# Pairing nonpolar and charged surfaces on YceD

The binding site on YceD, the large ribosomal RNA subunit accumulation protein of Candidatus Nitrosacidococcus, sets exposed hydrocarbon beside acidic side chains. A binder must cover the nonpolar surface without stripping water from charges it cannot pair. All structures and binding effects described here are computed, not measured.

Target sequence: MLAYLPNEISPWQLIKSSSTLEGEILFTNMPRVITDKEVLNKTGSVWADLKFGYDNKGIPIIQGSIRANVYFTCQRCLQPMDTEISSKIALCLVYEDTNIDQYDKLLYEPIACNAIDNLFLWDLIEDELLLSFPIAPKHMQQSNCLSEKISSIRNLNNT

Starting minibinder: QIDLDDLTPEEIRFYFLFMDIQARRFGKLGESGDALPYLDERFRKLLAEKRREEEEEERRRRR

In silico complex, binder last:
Amino acid sequence: MLAYLPNEISPWQLIKSSSTLEGEILFTNMPRVITDKEVLNKTGSVWADLKFGYDNKGIPIIQGSIRANVYFTCQRCLQPMDTEISSKIALCLVYEDTNIDQYDKLLYEPIACNAIDNLFLWDLIEDELLLSFPIAPKHMQQSNCLSEKISSIRNLNNT
Amino acid sequence: QIDLDDLTPEEIRFYFLFMDIQARRFGKLGESGDALPYLDERFRKLLAEKRREEEEEERRRRR
Repeated sequence: MLAYLPNEISPWQLIKSSSTLEGEILFTNMPRVITDKEVLNKTGSVWADLKFGYDNKGIPIIQGSIRANVYFTCQRCLQPMDTEISSKIALCLVYEDTNIDQYDKLLYEPIACNAIDNLFLWDLIEDELLLSFPIAPKHMQQSNCLSEKISSIRNLNNT
Repeated sequence: QIDLDDLTPEEIRFYFLFMDIQARRFGKLGESGDALPYLDERFRKLLAEKRREEEEEERRRRR
């Protein structure tokens, strides 16, 4: 059974109820992904698992992960490469007038959201997915065929 | 401060993606002069992580 994530959420309500959201977002619902020339599988999707709540210091947070398979064109050999993306989400909600020094930026990325504002979850997840892309997608070696052949031949000095 | 001359064309595209996302997330926080050094530092850390991951993948495949 497929569960699709909602696009518009009330993050403060979800935080207060300690809610979880888990589900799929299609690439066709992600305008920046669907128009990215490097992304070959336009019918793909991302799976997200999100928990809303407060941490042990009372900070309002969104934590979770995304995972996706994205096919890129290798920039060296021009052949497709399947890339498994798995990335963690750790965000804290702040008001726009909050002093940026009042929260632990090492643990969470701040996202400005007034108490009554909604978030557009598909856009938020799309941001995280795009930030997870390899900067220059290419196979590890000068030739993707040679790198896999070298791997299967067994390196003489290591395993 | 980030020097774009030290970045590859792909890294420059990643920098503008990062800054666009941060501008939306920070809202008016991102408009203050105090935010730019913070965002530049975060970008440098993220770029370094991506460069390390690429180097580790290359080493693993050569073995």

The binder's first helix lies against target L130, L131 and I135 and presents arginines to target D127 and E128. A loop passes target E96, and the second helix runs toward target M140. Each mutant is made from the baseline, the best design so far, and its swaps are kept only if it improves on that design.

## The first helix and the binder's tail

E11D/I21K/L29Y has lower predicted affinity than the starting design. Binder K21 gains salt bridges to target E109 and E128, but binder R42 loses its own to E109. The shorter D11 nearly leaves target I135, and Y29 meets target I100 instead of E96. No single swap can be blamed.

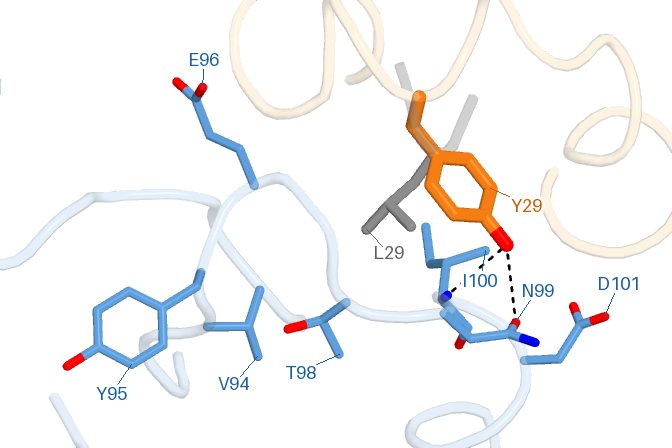
L29Y near target E96 and I100, with the old side chain gray, the new one orange and target residues blue. The close-ups each come from a single predicted structure, whose polar contacts are dashed; only those that persist from model to model count as bonds in the text.

With E58N/R63Q, predicted affinity is essentially unchanged. Binder position 58 only grazes the target before and after, and position 63 makes no lasting contact.

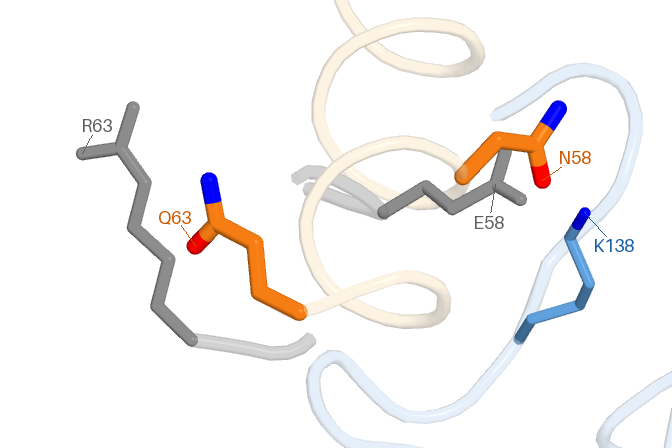
E58N/R63Q near target K138, with the old binder overlaid on the new pose.

F18L/R24Q/E54I lowers predicted affinity. Binder L18 still rests on target L131, but position 24 gives up salt bridges to target D123 and D127, and position 54 its bridge to target K138. Lost charge pairing is a plausible cause.

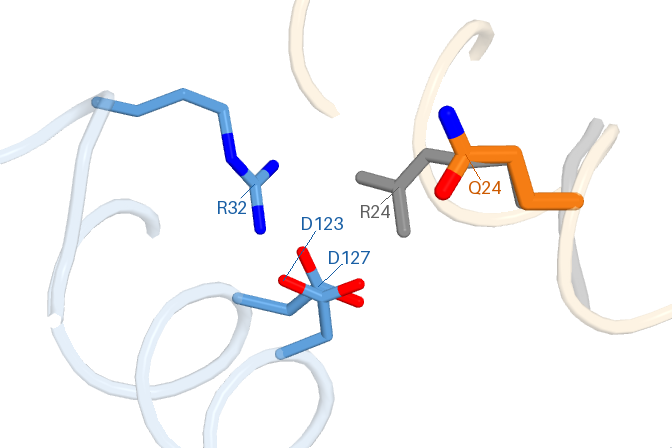
R24Q beside target R32, D123 and D127.

Predicted affinity is also lower for F14N/F26Y. Binder F14 covers target L131 and I135, whereas the small, polar asparagine merely brushes I135. Y26 keeps target P110 but loses I100, so either swap may cost nonpolar burial.

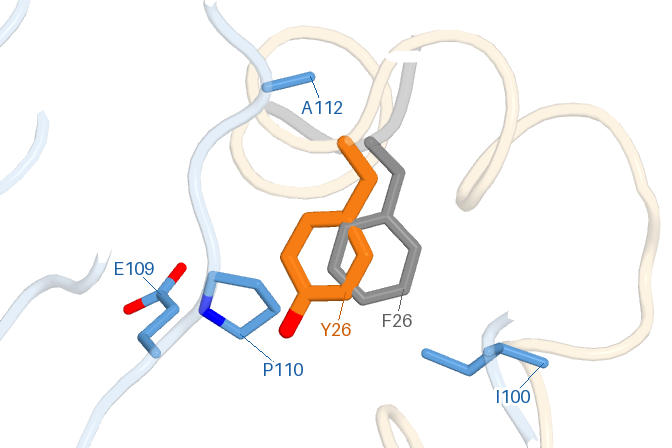
F26Y beside target I100 and P110.

The mutant E11R/E54D/E57L has lower predicted affinity. Binder R11 slips away from target I135, and D54 lacks the glutamate's salt bridge to target K138. L57 preserves the contact with target M140, apparently without compensating.

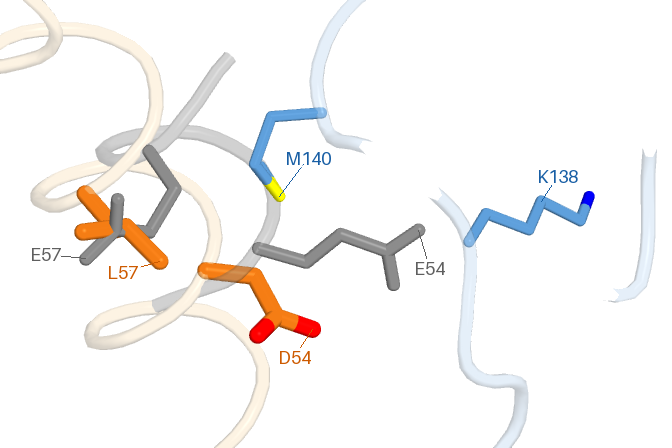
E54D/E57L near target K138 and M140.

## The loop and its flanking helices

For F14L/L29M/R42M, predicted affinity is higher, and this mutant becomes the baseline. Where binder L29 leans only on target E96, M29 settles among target V94, T98, I100 and P110 and forms a backbone hydrogen bond with E96. Meanwhile, L14 loses target L131, and M42 touches target E109 without the former salt bridge. The long, flexible methionine at 29 seems the likeliest contributor, although it is not tested alone.

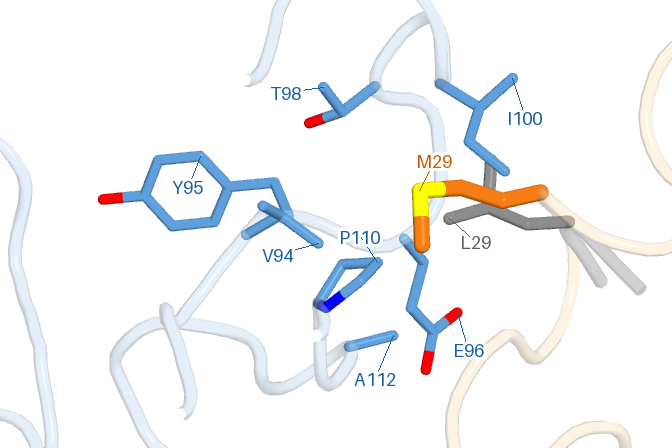
L29M among target V94, E96, T98, I100 and P110.

Against this baseline, R25K/Y38D/K45Y gives lower predicted affinity. The binder's R25 pairs with target E109, D127 and E128, while lysine, lacking the broad guanidinium group, pairs only with E109. D38 abandons the tyrosine's contacts with target I100, K105 and P110. New packing of Y45 against target L106 does not appear to repay these losses.

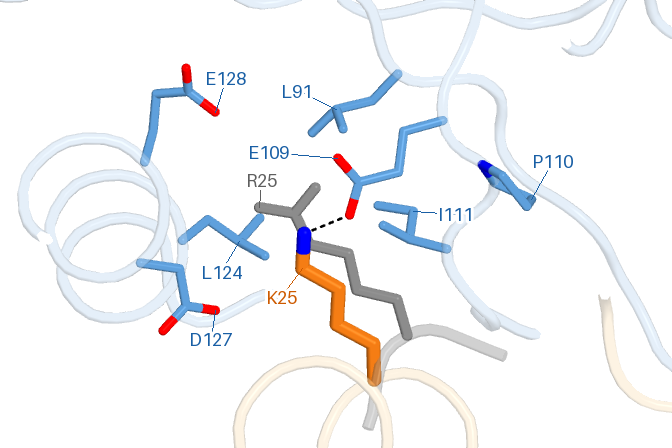
R25K near target E109, D127 and E128.

E11R/E41W/E58I likewise lowers predicted affinity. Binder W41 gains a contact with target K105, while positions 11 and 58 remain marginal. Elsewhere, binder R25 loses its salt bridge to target D127 and binder R61 its hydrogen bond to target H139, so the cost may be indirect.

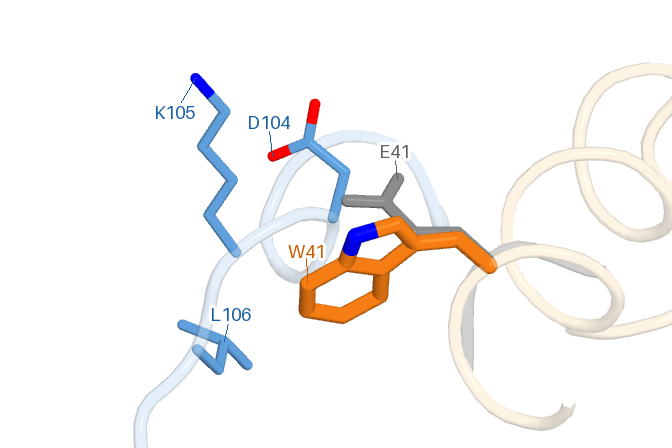
E41W beside target D104, K105 and L106.

Predicted affinity drops with F26Y/M29Q/E54L. Binder positions 26 and 54 keep their contacts, but Q29 exchanges methionine's packing for hydrogen bonds to the backbone of target E96 and T98. The two side chains are similar in length, which suggests that this patch prefers a nonpolar one.

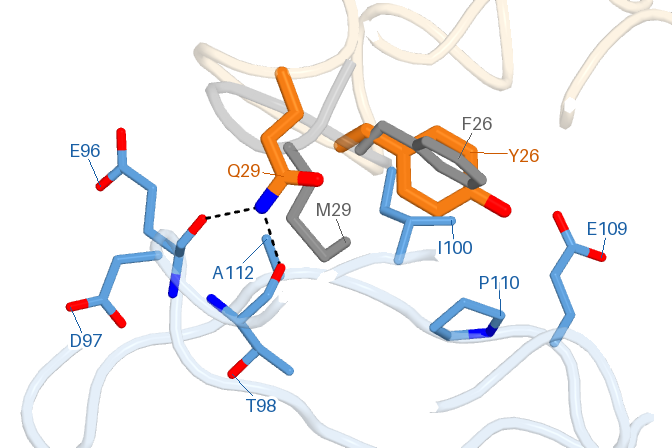
M29Q/F26Y near target E96, T98, I100 and P110.

## Along the second helix

E10Q/K50P/R61E comes out lower in predicted affinity. Binder Q10 still meets target I135. P50, however, loses the lysine's hydrogen bonds to the backbone of target L131, S132 and F133, and E61 loses the arginine's hold on target K138, H139 and M140. Proline may also distort the helix.

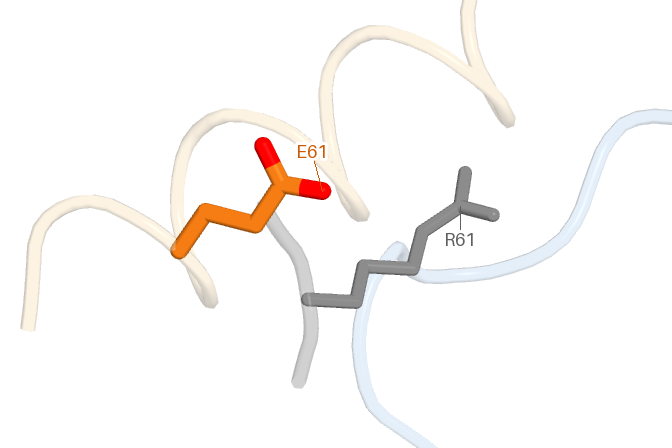
R61E, with the old binder overlaid on the new pose.

Y38F/R61P/R62P leaves predicted affinity about level. Binder F38 retains target I100, while the prolines only skim target Q141. The contacts of binder R61 thus look dispensable, which points to K50P as the more likely liability in the preceding mutant.

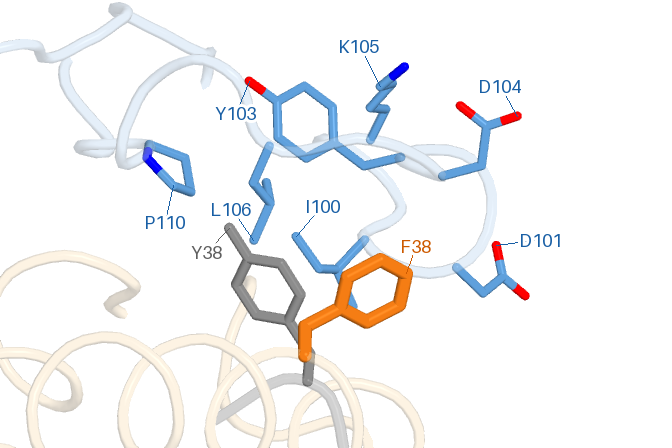
Y38F near target I100, D101, K105 and P110.

Predicted affinity also holds steady for Y38F/E54L/E58D. The binder's F38 ring lies against target I100 and P110 as tyrosine does, suggesting that the hydroxyl adds little. Positions 54 and 58 have little or no target contact in either form.

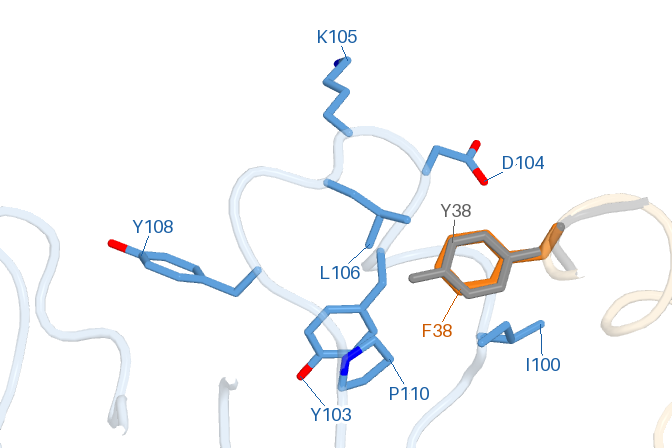
Y38F beside target I100, Y103 and P110.

Y38R/L39A yields lower predicted affinity. Binder R38 keeps target I100 and pairs with target D101, but both it and binder M29 lose target P110. Removing the aromatic ring may be the cost, though L39A, which has no lasting target contact, could affect the binder's own fold.

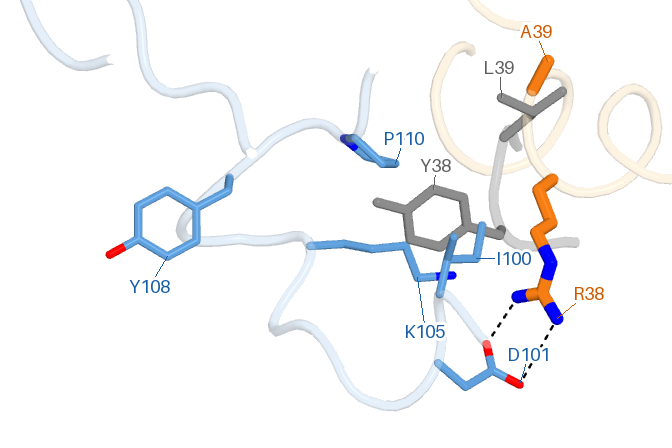
Y38R/L39A near target I100, D101 and P110.

## Around target P110 and M140

With F26L/E57V, predicted affinity is higher, and both swaps pass into the baseline. Binder L26 keeps the phenylalanine's contacts with target I100 and P110, and V57 sits against target M140, which glutamate hardly reaches. Binder E58 gains a salt bridge to target K138, although binder R25 and M29 each lose some interactions. The contacts do not settle which swap is responsible.

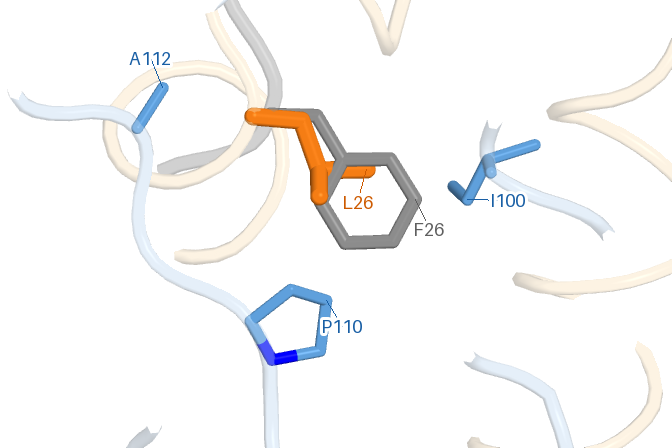
F26L beside target I100, P110 and A112.

I2V/E58D makes no appreciable difference to predicted affinity. Binder position 2 stays off the interface, and D58 keeps the salt bridge to target K138 while losing the one to target R76, which therefore seems to matter little.

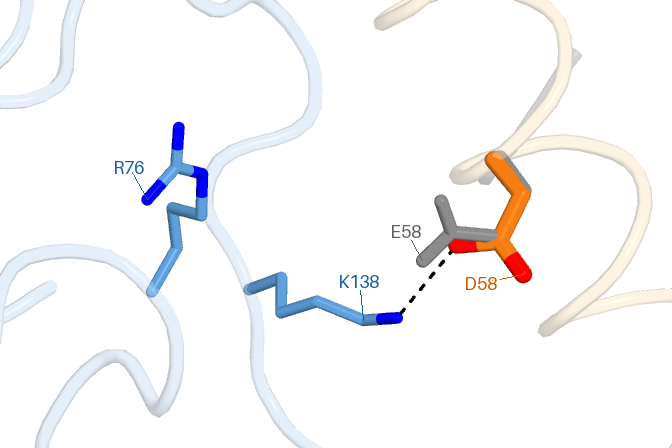
E58D near target R76 and K138.

Predicted affinity is lower for E11S/L26R. Binder S11 scarcely reaches target I135, and R26 leaves target I100 and only brushes P110 and A112. A charged group probably suits this nonpolar patch poorly, though either swap could contribute.

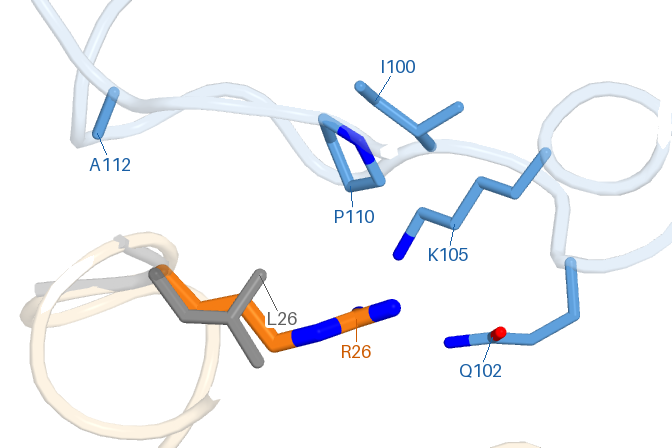
L26R near target I100, P110 and A112.

Y38F/M42R has about the same predicted affinity as the baseline. Unlike M42, binder R42 forms a salt bridge with target E109 and hydrogen bonds to the backbone of target Y103, L106 and Y108, while F38 adds contacts with target Y103 and D104. Binder R25, however, loses its bridge to E109, so the arginines may compete for one partner.

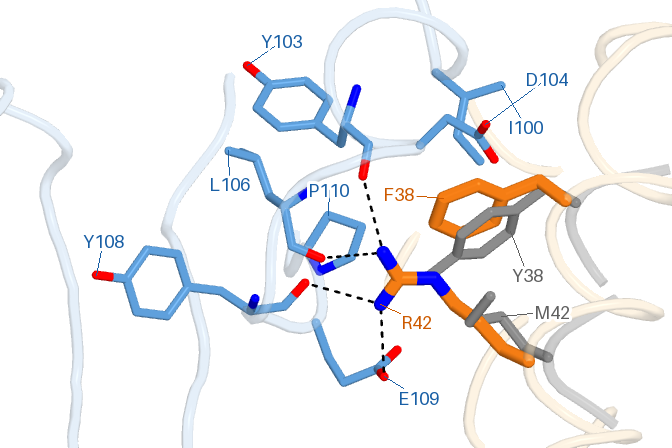
Y38F/M42R among target I100, Y103, E109 and P110.

## What the site asks of a binder

The best design carries F14L/F26L/L29M/R42M/E57V. Its predicted affinity is far higher than that of the starting design, and its interface is modelled with confidence.

Final sequence: QIDLDDLTPEEIRLYFLFMDIQARRLGKMGESGDALPYLDEMFRKLLAEKRREEEEVERRRRR

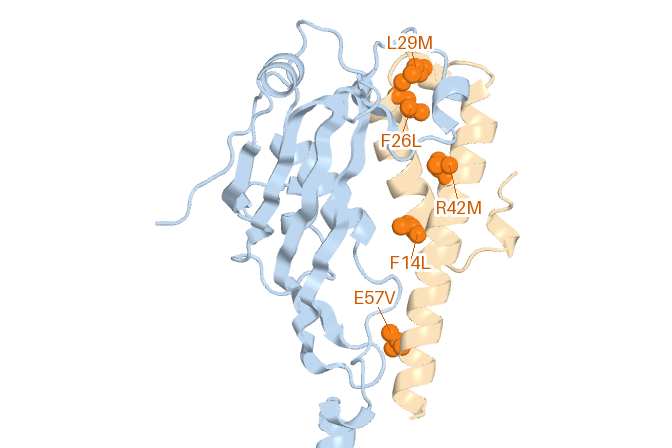
The final complex, with the target pale blue, the binder pale orange and side chains that differ from the start as orange spheres.

Because the swaps come in groups, preferences at single positions are inferences. The predictions favor nonpolar cover over target V94, I100 and P110, supplied by methionine at binder position 29, leucine at 26 and tyrosine or phenylalanine at 38. Binder L17 and I21 cover target L131, and V57 meets target M140. The favored polar anchors are binder R24 and R25, facing target D127, E128 and E109, and binder K50, donating hydrogen bonds to the target backbone. Binder positions 2, 58 and 61 to 63 appear more permissive.

The predictions argue against charged residues at binder positions 26 and 38, polar amides at 14 and 29, and proline at 50. Above all, they favor keeping the nonpolar cover and the basic anchors intact over trading them for new polar contacts.